# Fitting a minibinder to a TatD DNase family protein

The target, a TatD DNase family protein from Rotaria magnacalcarata: MELHLRTALSNKHIIGLGEIGIDLRSPGHPSLRLQQEVFLNQLQLAKELNLPVMIISRNSFTETIDALLQVLNFEYYIIWRNFEYGTVELDLLNSKFSNIYFGCSPYHITNRELQQVIQQVDIKRIIPESAAPHLQIPEGPNIWESHPLFVGRVYQLIAELFDIPLREASNQLLKNFETLYNLS

The starting binder, 68 residues long: NVRLSFLGNNIRIDDDDFTFIGTAVPDEENNEIYAEGVLFIDDKLYAAIAKIFREDGEYIVDLKAKEL

Predicted starting complex, target first:
């Protein structure tokens, strides 16, 4: 069944800072030193504003966690977008931060090793994500045939990995988002 | 009326009747925001696309959804 809803927006709120972090995988990014300096400044700003932070980290786990530990306390709310590291890194993060959430993205759909890592995360701390920044804007009369809706498949993957009904998984994932959106 | 909340590029669009959670990307050429996500309505779950744009002095949210 397909739906179309159109409505006016009454208000808007900014409730978190991100994406911030260190990316050593993609060409064209600034030097590590510059990324570290910018990242530390952004973390300090988030702390001053008491906003949760959304982290992107690629080929830079040690540098990323070092910056987080320099600025943020144990209880700080952190969303680690598209978590691509292993169980050693996961266990370390969980030992240092009590309110950290881990992103599950379309990259997990075809990666069994990442799926095994995300299965070790408490489902109450999982955040499903789309493939941004690679998200393509769909156009044309039949958008469902030309646009793969990857975030829906991520919800289905999480349900499968935790061996629960899609509705149960989706309700828990909604609660995870609501916790983060209601911090302010 | 509909509330929009930002957590980085993650957005929530909600009122008493529905909740959309998604990831937003700006369409600077058309001065609009596009998002892909999931829509929760009446105990049903939908894959959904949102477009946010300005029309006649208001911000409009246009949602298209397909049941999962």
């Amino acid at each position: 069944m397909e739906l179309h809803l159109r409505t006016a927006l009454s208000n808007k709120h900014i409730i978190g800072l991100g994406e911030i972090g260190i990316d050593l995988r993609s060409p064209g990014h600034p030097s590590l030193r510059l990324q570290q300096e910018v990242f530390l400044n952004q973390l300090q700003l988030a702390k001053e504003l008491n906003l949760p932070v959304m982290i992107i980290s690629r080929n830079s786990f040690t540098e990323t966690i070092d910056a987080l530990l320099q600025v943020l306390n144990f209880e700080y709310y952190i969303i680690w977008r598209n978590f691509e590291y292993g169980t050693v890194e996961l266990d370390l993060l969980n030992s240092k931060f009590s309110n950290i959430y881990f992103g599950c993205s379309p990259y997990h759909i075809t990666n069994r090793e990442l799926q095994q890592v995300i299965q070790q995360v408490d489902i109450k701390r999982i955040i499903p994500e789309s493939a941004a920044p690679h998200l393509q804007i769909p156009e044309g009369p039949n958008i469902w045939e030309s646009h793969p809706l990857f975030v829906g498949r991520v919800y289905q993957l999480i349900a499968e990995l935790f061996d629960i009904p899609l509705r149960e998984a989706s309700n828990q994932l909604l609660k995870n988002f609501e916790t983060l959106y209601n911090l302010s | 009326n509909v509330r929009l909340s930002f957590l980085g590029n993650n957005i929530r669009i909600d009122d008493d009747d529905f909740t959309f959670i998604g990831t937003a990307v700006p369409d600077e050429e058309n001065n609009e925001i596009y998002a892909e996500g999931v829509l929760f309505i009446d105990d049903k779950l939908y894959a959904a696309i949102a477009k946010i744009f300005r029309e006649d002095g208001e911000y409009i949210v246009d949602l298209k959804a397909k049941e999962l």

The site is broad. Binder strands 1 and 6 pair, backbone to backbone, with the target's N-terminal stretch from M1 to I15. The binder's middle strands face the target's loop residues from S130 to F150 and helical residues including V151, Y155, F177 and Y181. Every structure and binding outcome here is predicted, not measured.

Substitutions are always in the binder, and each design is built on and compared with the incumbent, the best design so far.

## The binder's terminal strands and strand 4

Q: Binder Y59 pairs backbones with target L9 and rests against it, while K66, also in strand 6, touches target E2 and W144. What does Y59E+K66R do?

A: It ranks higher and becomes the incumbent. Both positions keep their partners and add a salt bridge, E59 to target K12 and R66 to target E2. Matching charges probably help, though either substitution could be responsible.

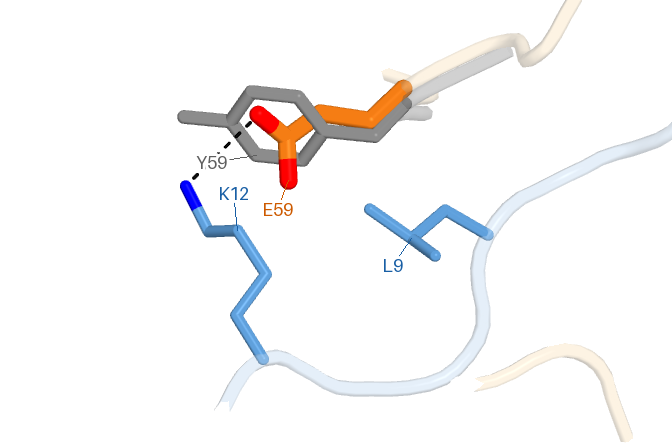
Y59E beside target L9 and K12, with the old side chain gray, the new one orange and target residues blue. The close-ups each come from a single predicted structure, whose polar contacts are dashed; the text counts only contacts that most of the models share.

Q: In strand 4, binder E36 touches target L135, L149 and V151 and hydrogen-bonds to the backbone of target F150 and V151. Binder V38 meets target Y155. How does E36I+V38Y fare?

A: Computed binding goes down. I36 touches target H147 and V151 and bonds through its backbone to target S130, while Y38 adds target G152. Isoleucine cannot replace the carboxylate's hydrogen bonds, a plausible cost, though tyrosine's bulk may contribute.

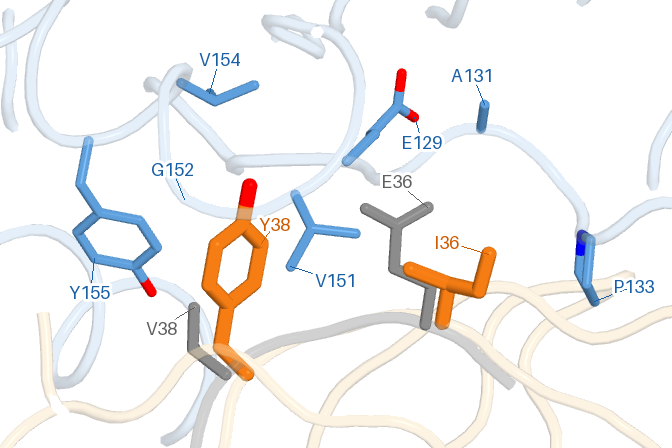
E36I+V38Y with target residues including P133, V151, G152 and Y155.

Q: Binder R3 grazes target L9 and N11, R12 in strand 2 lies against target Y181 and hydrogen-bonds to target N182, and K64 touches target H4 and I143. What follows from R3H+R12H+K64Q?

A: The set is predicted to be harmless but no improvement, so the incumbent stays. H3 gains a hydrogen bond to target N11, H12 keeps only target Y181, and Q64 keeps both partners. These three positive charges seem dispensable.

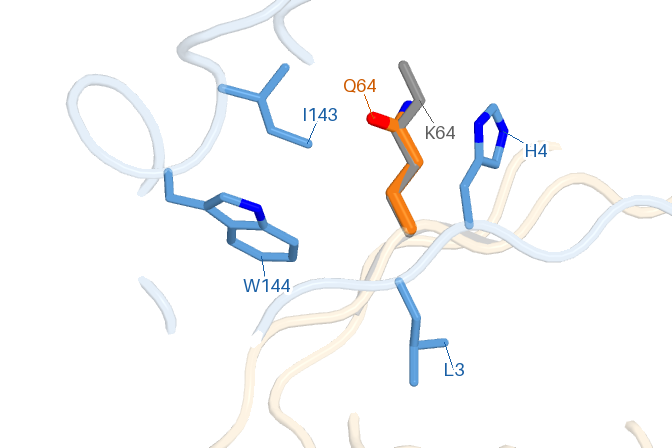
K64Q with target L3, H4, I143 and W144.

Q: What about V2H+T19W+D62H? Binder V2 nestles against target T7 and L9, T19 in strand 3 touches target L174, and D62 has a hydrogen bond to target H4 and a salt bridge to target R6.

A: This design is predicted to bind far worse. H2 hydrogen-bonds to target T7 but leaves target L9, W19 moves to target E178, and H62 loses both polar links. Giving up a hydrophobic contact and a charge pair together may explain the drop.

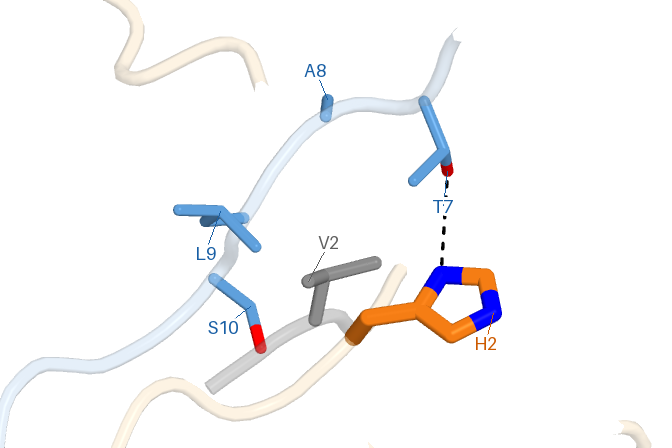
V2H with target T7, A8, L9 and S10.

Q: Binder E36 bonds to the target backbone at F150 and V151, whereas E58 in strand 6 only brushes target A8. Where does E36V+E58D land?

A: It ranks lower. V36 still touches target L135 and V151, without the hydrogen bonds, and D58 has no lasting contact. Both hydrophobic replacements at position 36 accompany a decline, suggesting that its polar tip matters, although neither comes alone.

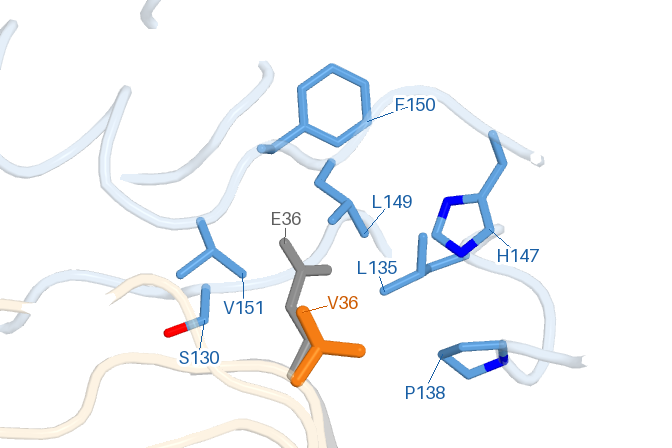
E36V with target residues including L135, L149, F150 and V151.

## Strand 5 and the binder's N-terminal region

Q: Binder A47 in strand 5 touches target L149, R3 skims target L9 and N11, and R12 contacts target Y181 and N182. What happens with R3G+R12Y+A47D?

A: Computed binding goes up, and all three substitutions join the incumbent. D47 lies against target W144 and F150 and hydrogen-bonds to the backbone of target G152. Y12 rests on target E178 and Y181, while G3 stays peripheral. A short carboxylate suits an exposed backbone amide, making D47 a likely contributor, perhaps alongside the new aromatic ring.

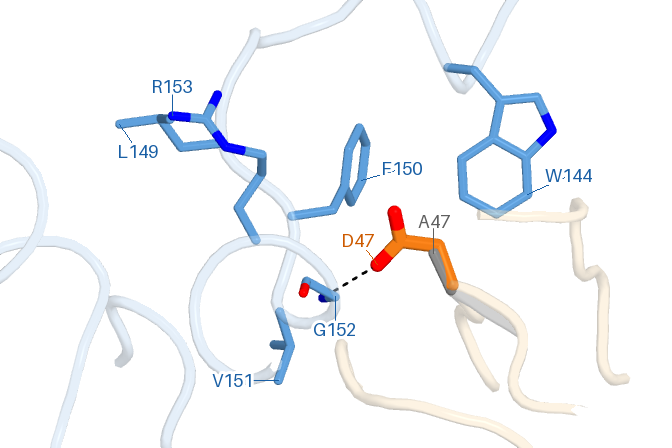
A47D with target W144 and L149 through R153.

Q: Binder L4 touches target L9 and K12 and pairs backbones with target N11 and H13. Binder N9, in the following loop, grazes target E19, M54, R81 and A132. How does L4F+N9F compare?

A: It is expected to reduce affinity greatly. Neither phenylalanine finds a steady partner, and neighboring strand 1 contacts disappear. The rings may be too bulky to keep this strand seated.

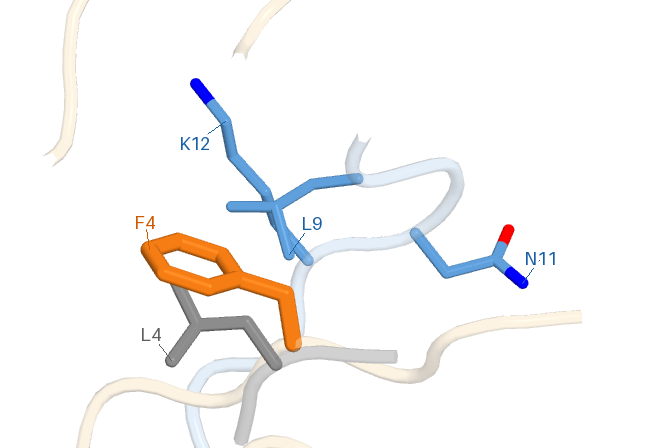
L4F with target L9, N11 and K12.

Q: Binder V38 sits against target V151 and Y155, and E55 in strand 5 forms a salt bridge with target R6. What does V38Y+E55D bring?

A: The design ranks far lower. Y38 adds target P128, but D55 loses the bridge. Aspartate, one carbon shorter, probably cannot reach. Tyrosine may also crowd its site, since both designs carrying it decline.

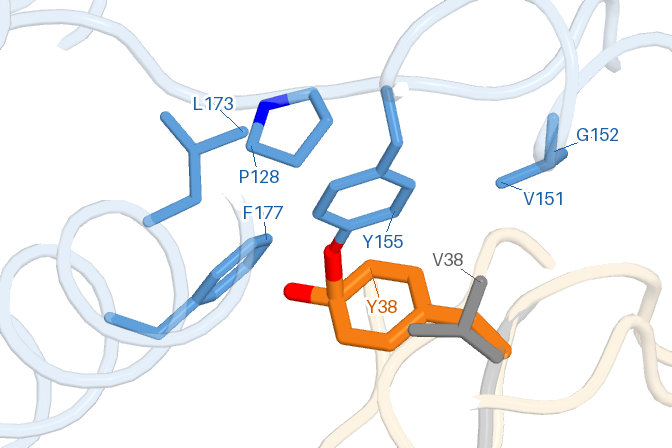
V38Y with target residues including P128, V151 and Y155.

Q: Binder I52 in strand 5 has only glancing contact with target L9, as does E58 with target A8. What is the effect of I52W+E58F?

A: It is predicted to be harmful. W52 has no steady contact, and F58 merely brushes target L9. The binder shifts and loses strand 1 hydrogen bonds to target S10, perhaps to accommodate the larger rings.

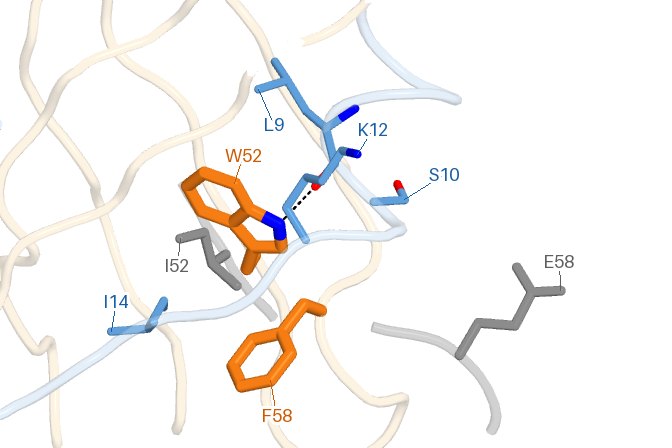
I52W+E58F with target L9, S10, K12 and I14, the old binder overlaid on the new pose.

## The patch around target G152

Q: Binder N9 lies loosely near target R81, while D47 touches target W144 and F150 and bonds to target G152. Which way does N9D+D47A go?

A: Computed binding goes down. D9 gains a salt bridge to target R81, but A47 loses the hydrogen bond and scarcely reaches the two rings. The new charge pair apparently does not cover the losses.

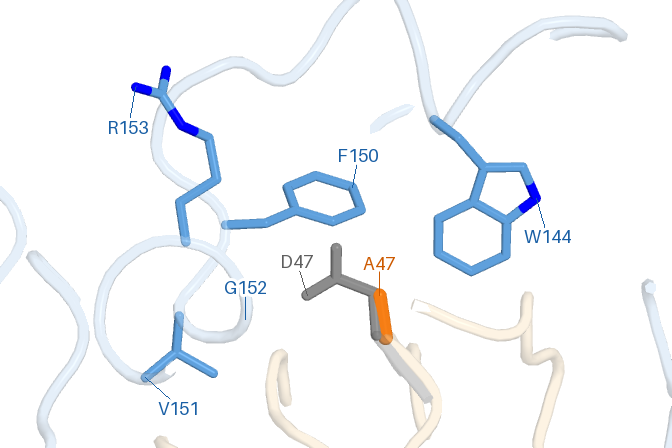
D47A with target W144 and F150 through R153.

Q: And L39D+D47E+K51R? Binder L39 in strand 4 grazes target L5, D47 holds the backbone of target G152, and K51 in strand 5 has no regular partner.

A: The design is predicted to bind worse. E47 touches target W144 and L149 but lacks the backbone bond, and neither D39 nor R51 engages the target. Length may matter as well as charge at position 47, though charging the formerly hydrophobic position 39 could also hurt.

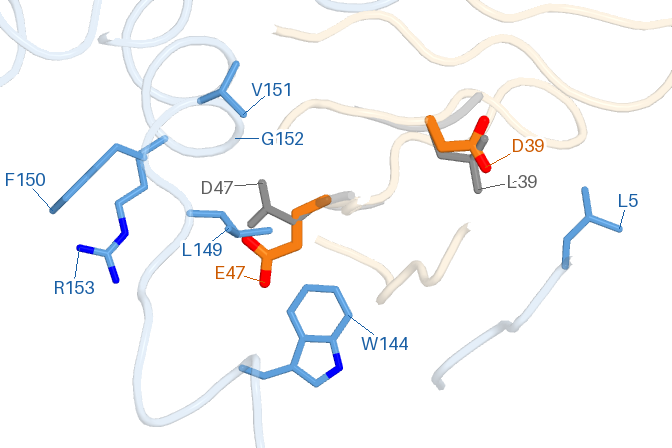
L39D+D47E with target residues including L5, W144, L149 and G152.

Q: The side chain of binder V2 covers target T7 and L9, and D47 engages target W144, F150 and G152. What comes of V2A+D47A?

A: Computed binding goes down sharply. A2 still makes backbone bonds but loses the side-chain packing, and A47 only skims target L149. Trimming two separate anchors probably compounds the cost.

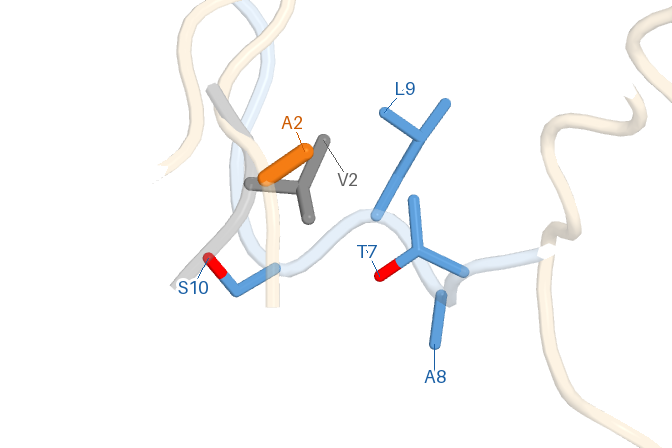
V2A with target T7, A8, L9 and S10.

## Loops on both sides of the interface

Q: Binder Y34 in strand 4 spans target loop residues L135, I137 and P138. Binder G37 and A48 lightly touch target V151 and W144, respectively. How does Y34L+G37L+A48M fare?

A: It ranks far lower. The prediction cannot place the binder reliably, so no new contacts explain the result. Losing the ring or crowding a glycine's position are both possible causes.

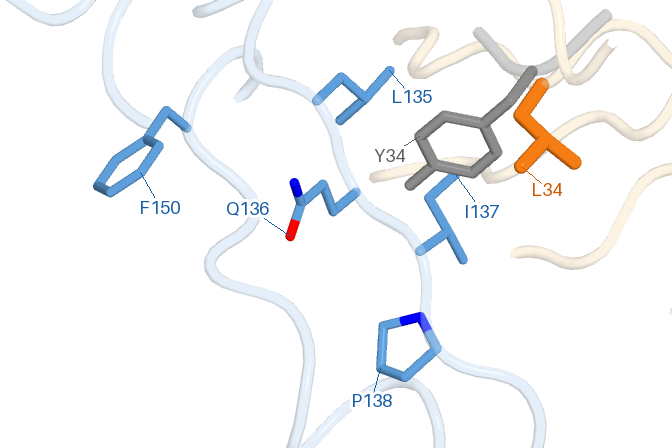
Y34L with target L135 through P138 and F150.

Q: Binder S5 touches target I15 and Y181, loop residue L7 meets target I15, G16, M54, I79 and L180, and R66 now rests on target W144 alone. What does S5N+L7M+R66T do?

A: It is expected to reduce affinity. N5 keeps only target I15, M7 trades target I15 and L180 for Y181, and T66 leaves target W144. Threonine may be too short to reach that ring, though the three effects cannot be separated.

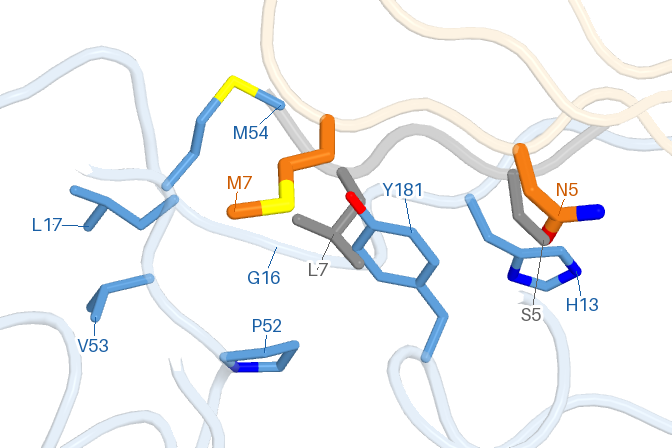
S5N+L7M with target residues including G16, M54 and Y181.

Q: Binder Y34 covers target L135, I137 and P138, while V61 in strand 6 pairs backbones with target T7 and touches target L9. Where does Y34M+V61T rank?

A: It ranks lower. M34 reaches target I137 and E139 but gives up the other two partners. T61 keeps the pairing and loses target L9. A broad ring and a fully nonpolar valine seem better matched to these hydrophobic surfaces.

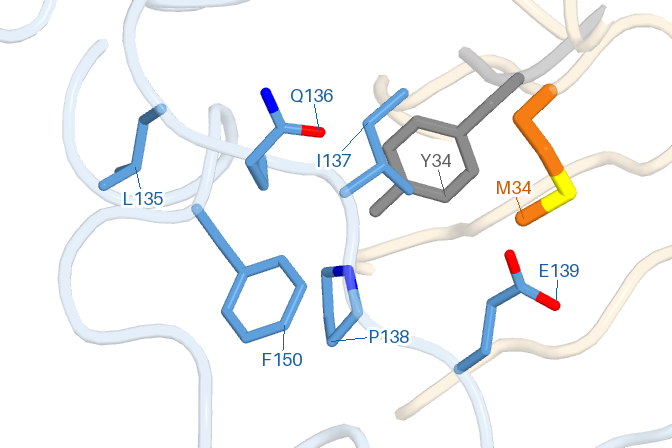
Y34M with target L135 through E139 and F150.

Q: Binder loop residue F6 leans on target I14 and pairs backbones with target H13, I15 and G16. Binder A24 in strand 3 grazes target A132. What about F6Y+A24V?

A: Computed binding is about unchanged, and the incumbent stays. Y6 keeps everything but the bond to target G16, and V24 remains marginal. Position 6 works largely through its backbone, which may explain why an added hydroxyl is tolerated.

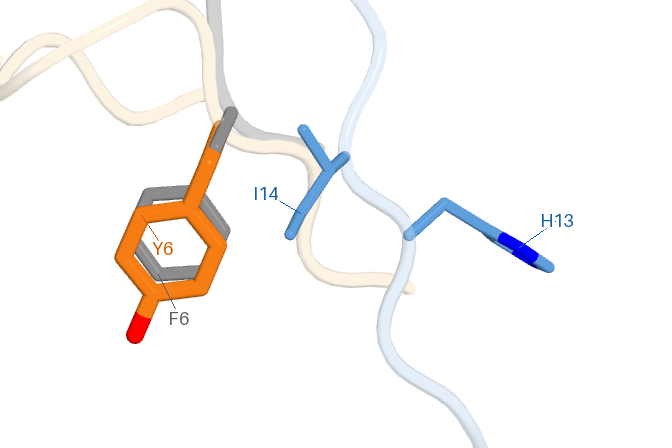
F6Y with target H13 and I14.

## The binder's termini and strands 2 and 3

Q: Binder D27 in strand 3 touches target I137, R66 meets target W144, and the terminal L68 sits on target G152. What follows from D27S+R66L+L68H?

A: The combination is predicted to be harmful. L66 and H68 keep those partners and add target E2 and Q156, respectively. However, S27 loses its contact, and nearby binder V25 leaves target A132 and P133. A looser hold on that loop may outweigh the additions.

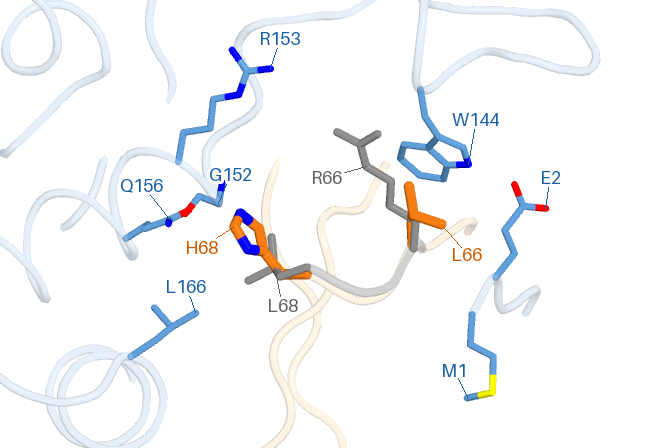
R66L+L68H with target residues including E2, W144, G152 and Q156.

Q: Binder N1 hydrogen-bonds to target S10, and N10 in strand 2 touches target M54. What happens with N1H+N10F?

A: It is predicted to bind better and becomes the incumbent. F10 settles among target I15, M54 and F177, while H1 makes only glancing contacts. Strand 1 slides along the target, so binder V2 now pairs with target N11 and H13, and binder L4 with target H13 and I15. An aromatic ring in a hydrophobic cluster is the likeliest reason, but no design tests it alone.

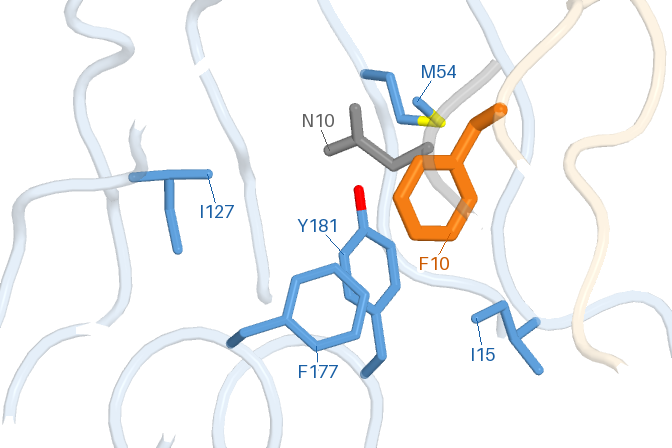
N10F with target I15, M54, I127, F177 and Y181.

## The whole interface

The best design carries N1H+R3G+N10F+R12Y+A47D+Y59E+K66R. It ranks far higher than the start, and its interface is predicted with confidence.

Its sequence: HVGLSFLGNFIYIDDDDFTFIGTAVPDEENNEIYAEGVLFIDDKLYDAIAKIFREDGEEIVDLKAREL

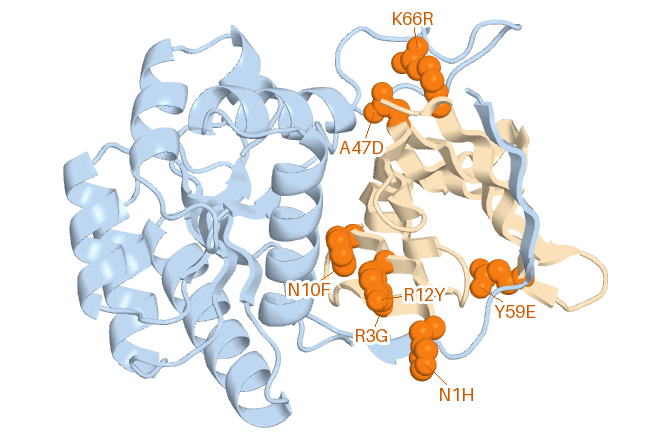
The final complex, with the target pale blue, the binder pale orange and side chains that differ from the start as orange spheres.

What does this target want from a binder? Because substitutions come in groups, each preference is an inference. The predictions favor backbone pairing between binder strands 1 and 6 and the target's N-terminal stretch, with valines at binder positions 2 and 61 covering target L9. They also favor aromatic side chains at binder positions 10 and 12, near target F177, and at 34, across target L135, I137 and P138.

The favored acids are precisely placed: binder E36 against the target loop around H147 and F150, D47 at the backbone of target G152, E55 opposite target R6, E59 opposite target K12, and D62 beside target H4.

The predictions disfavor making binder position 36 hydrophobic, changing the acid's length at 47 or 55, trimming 2 or 47 to alanine, and adding bulky rings at 4, 9, 38, 52 or 58.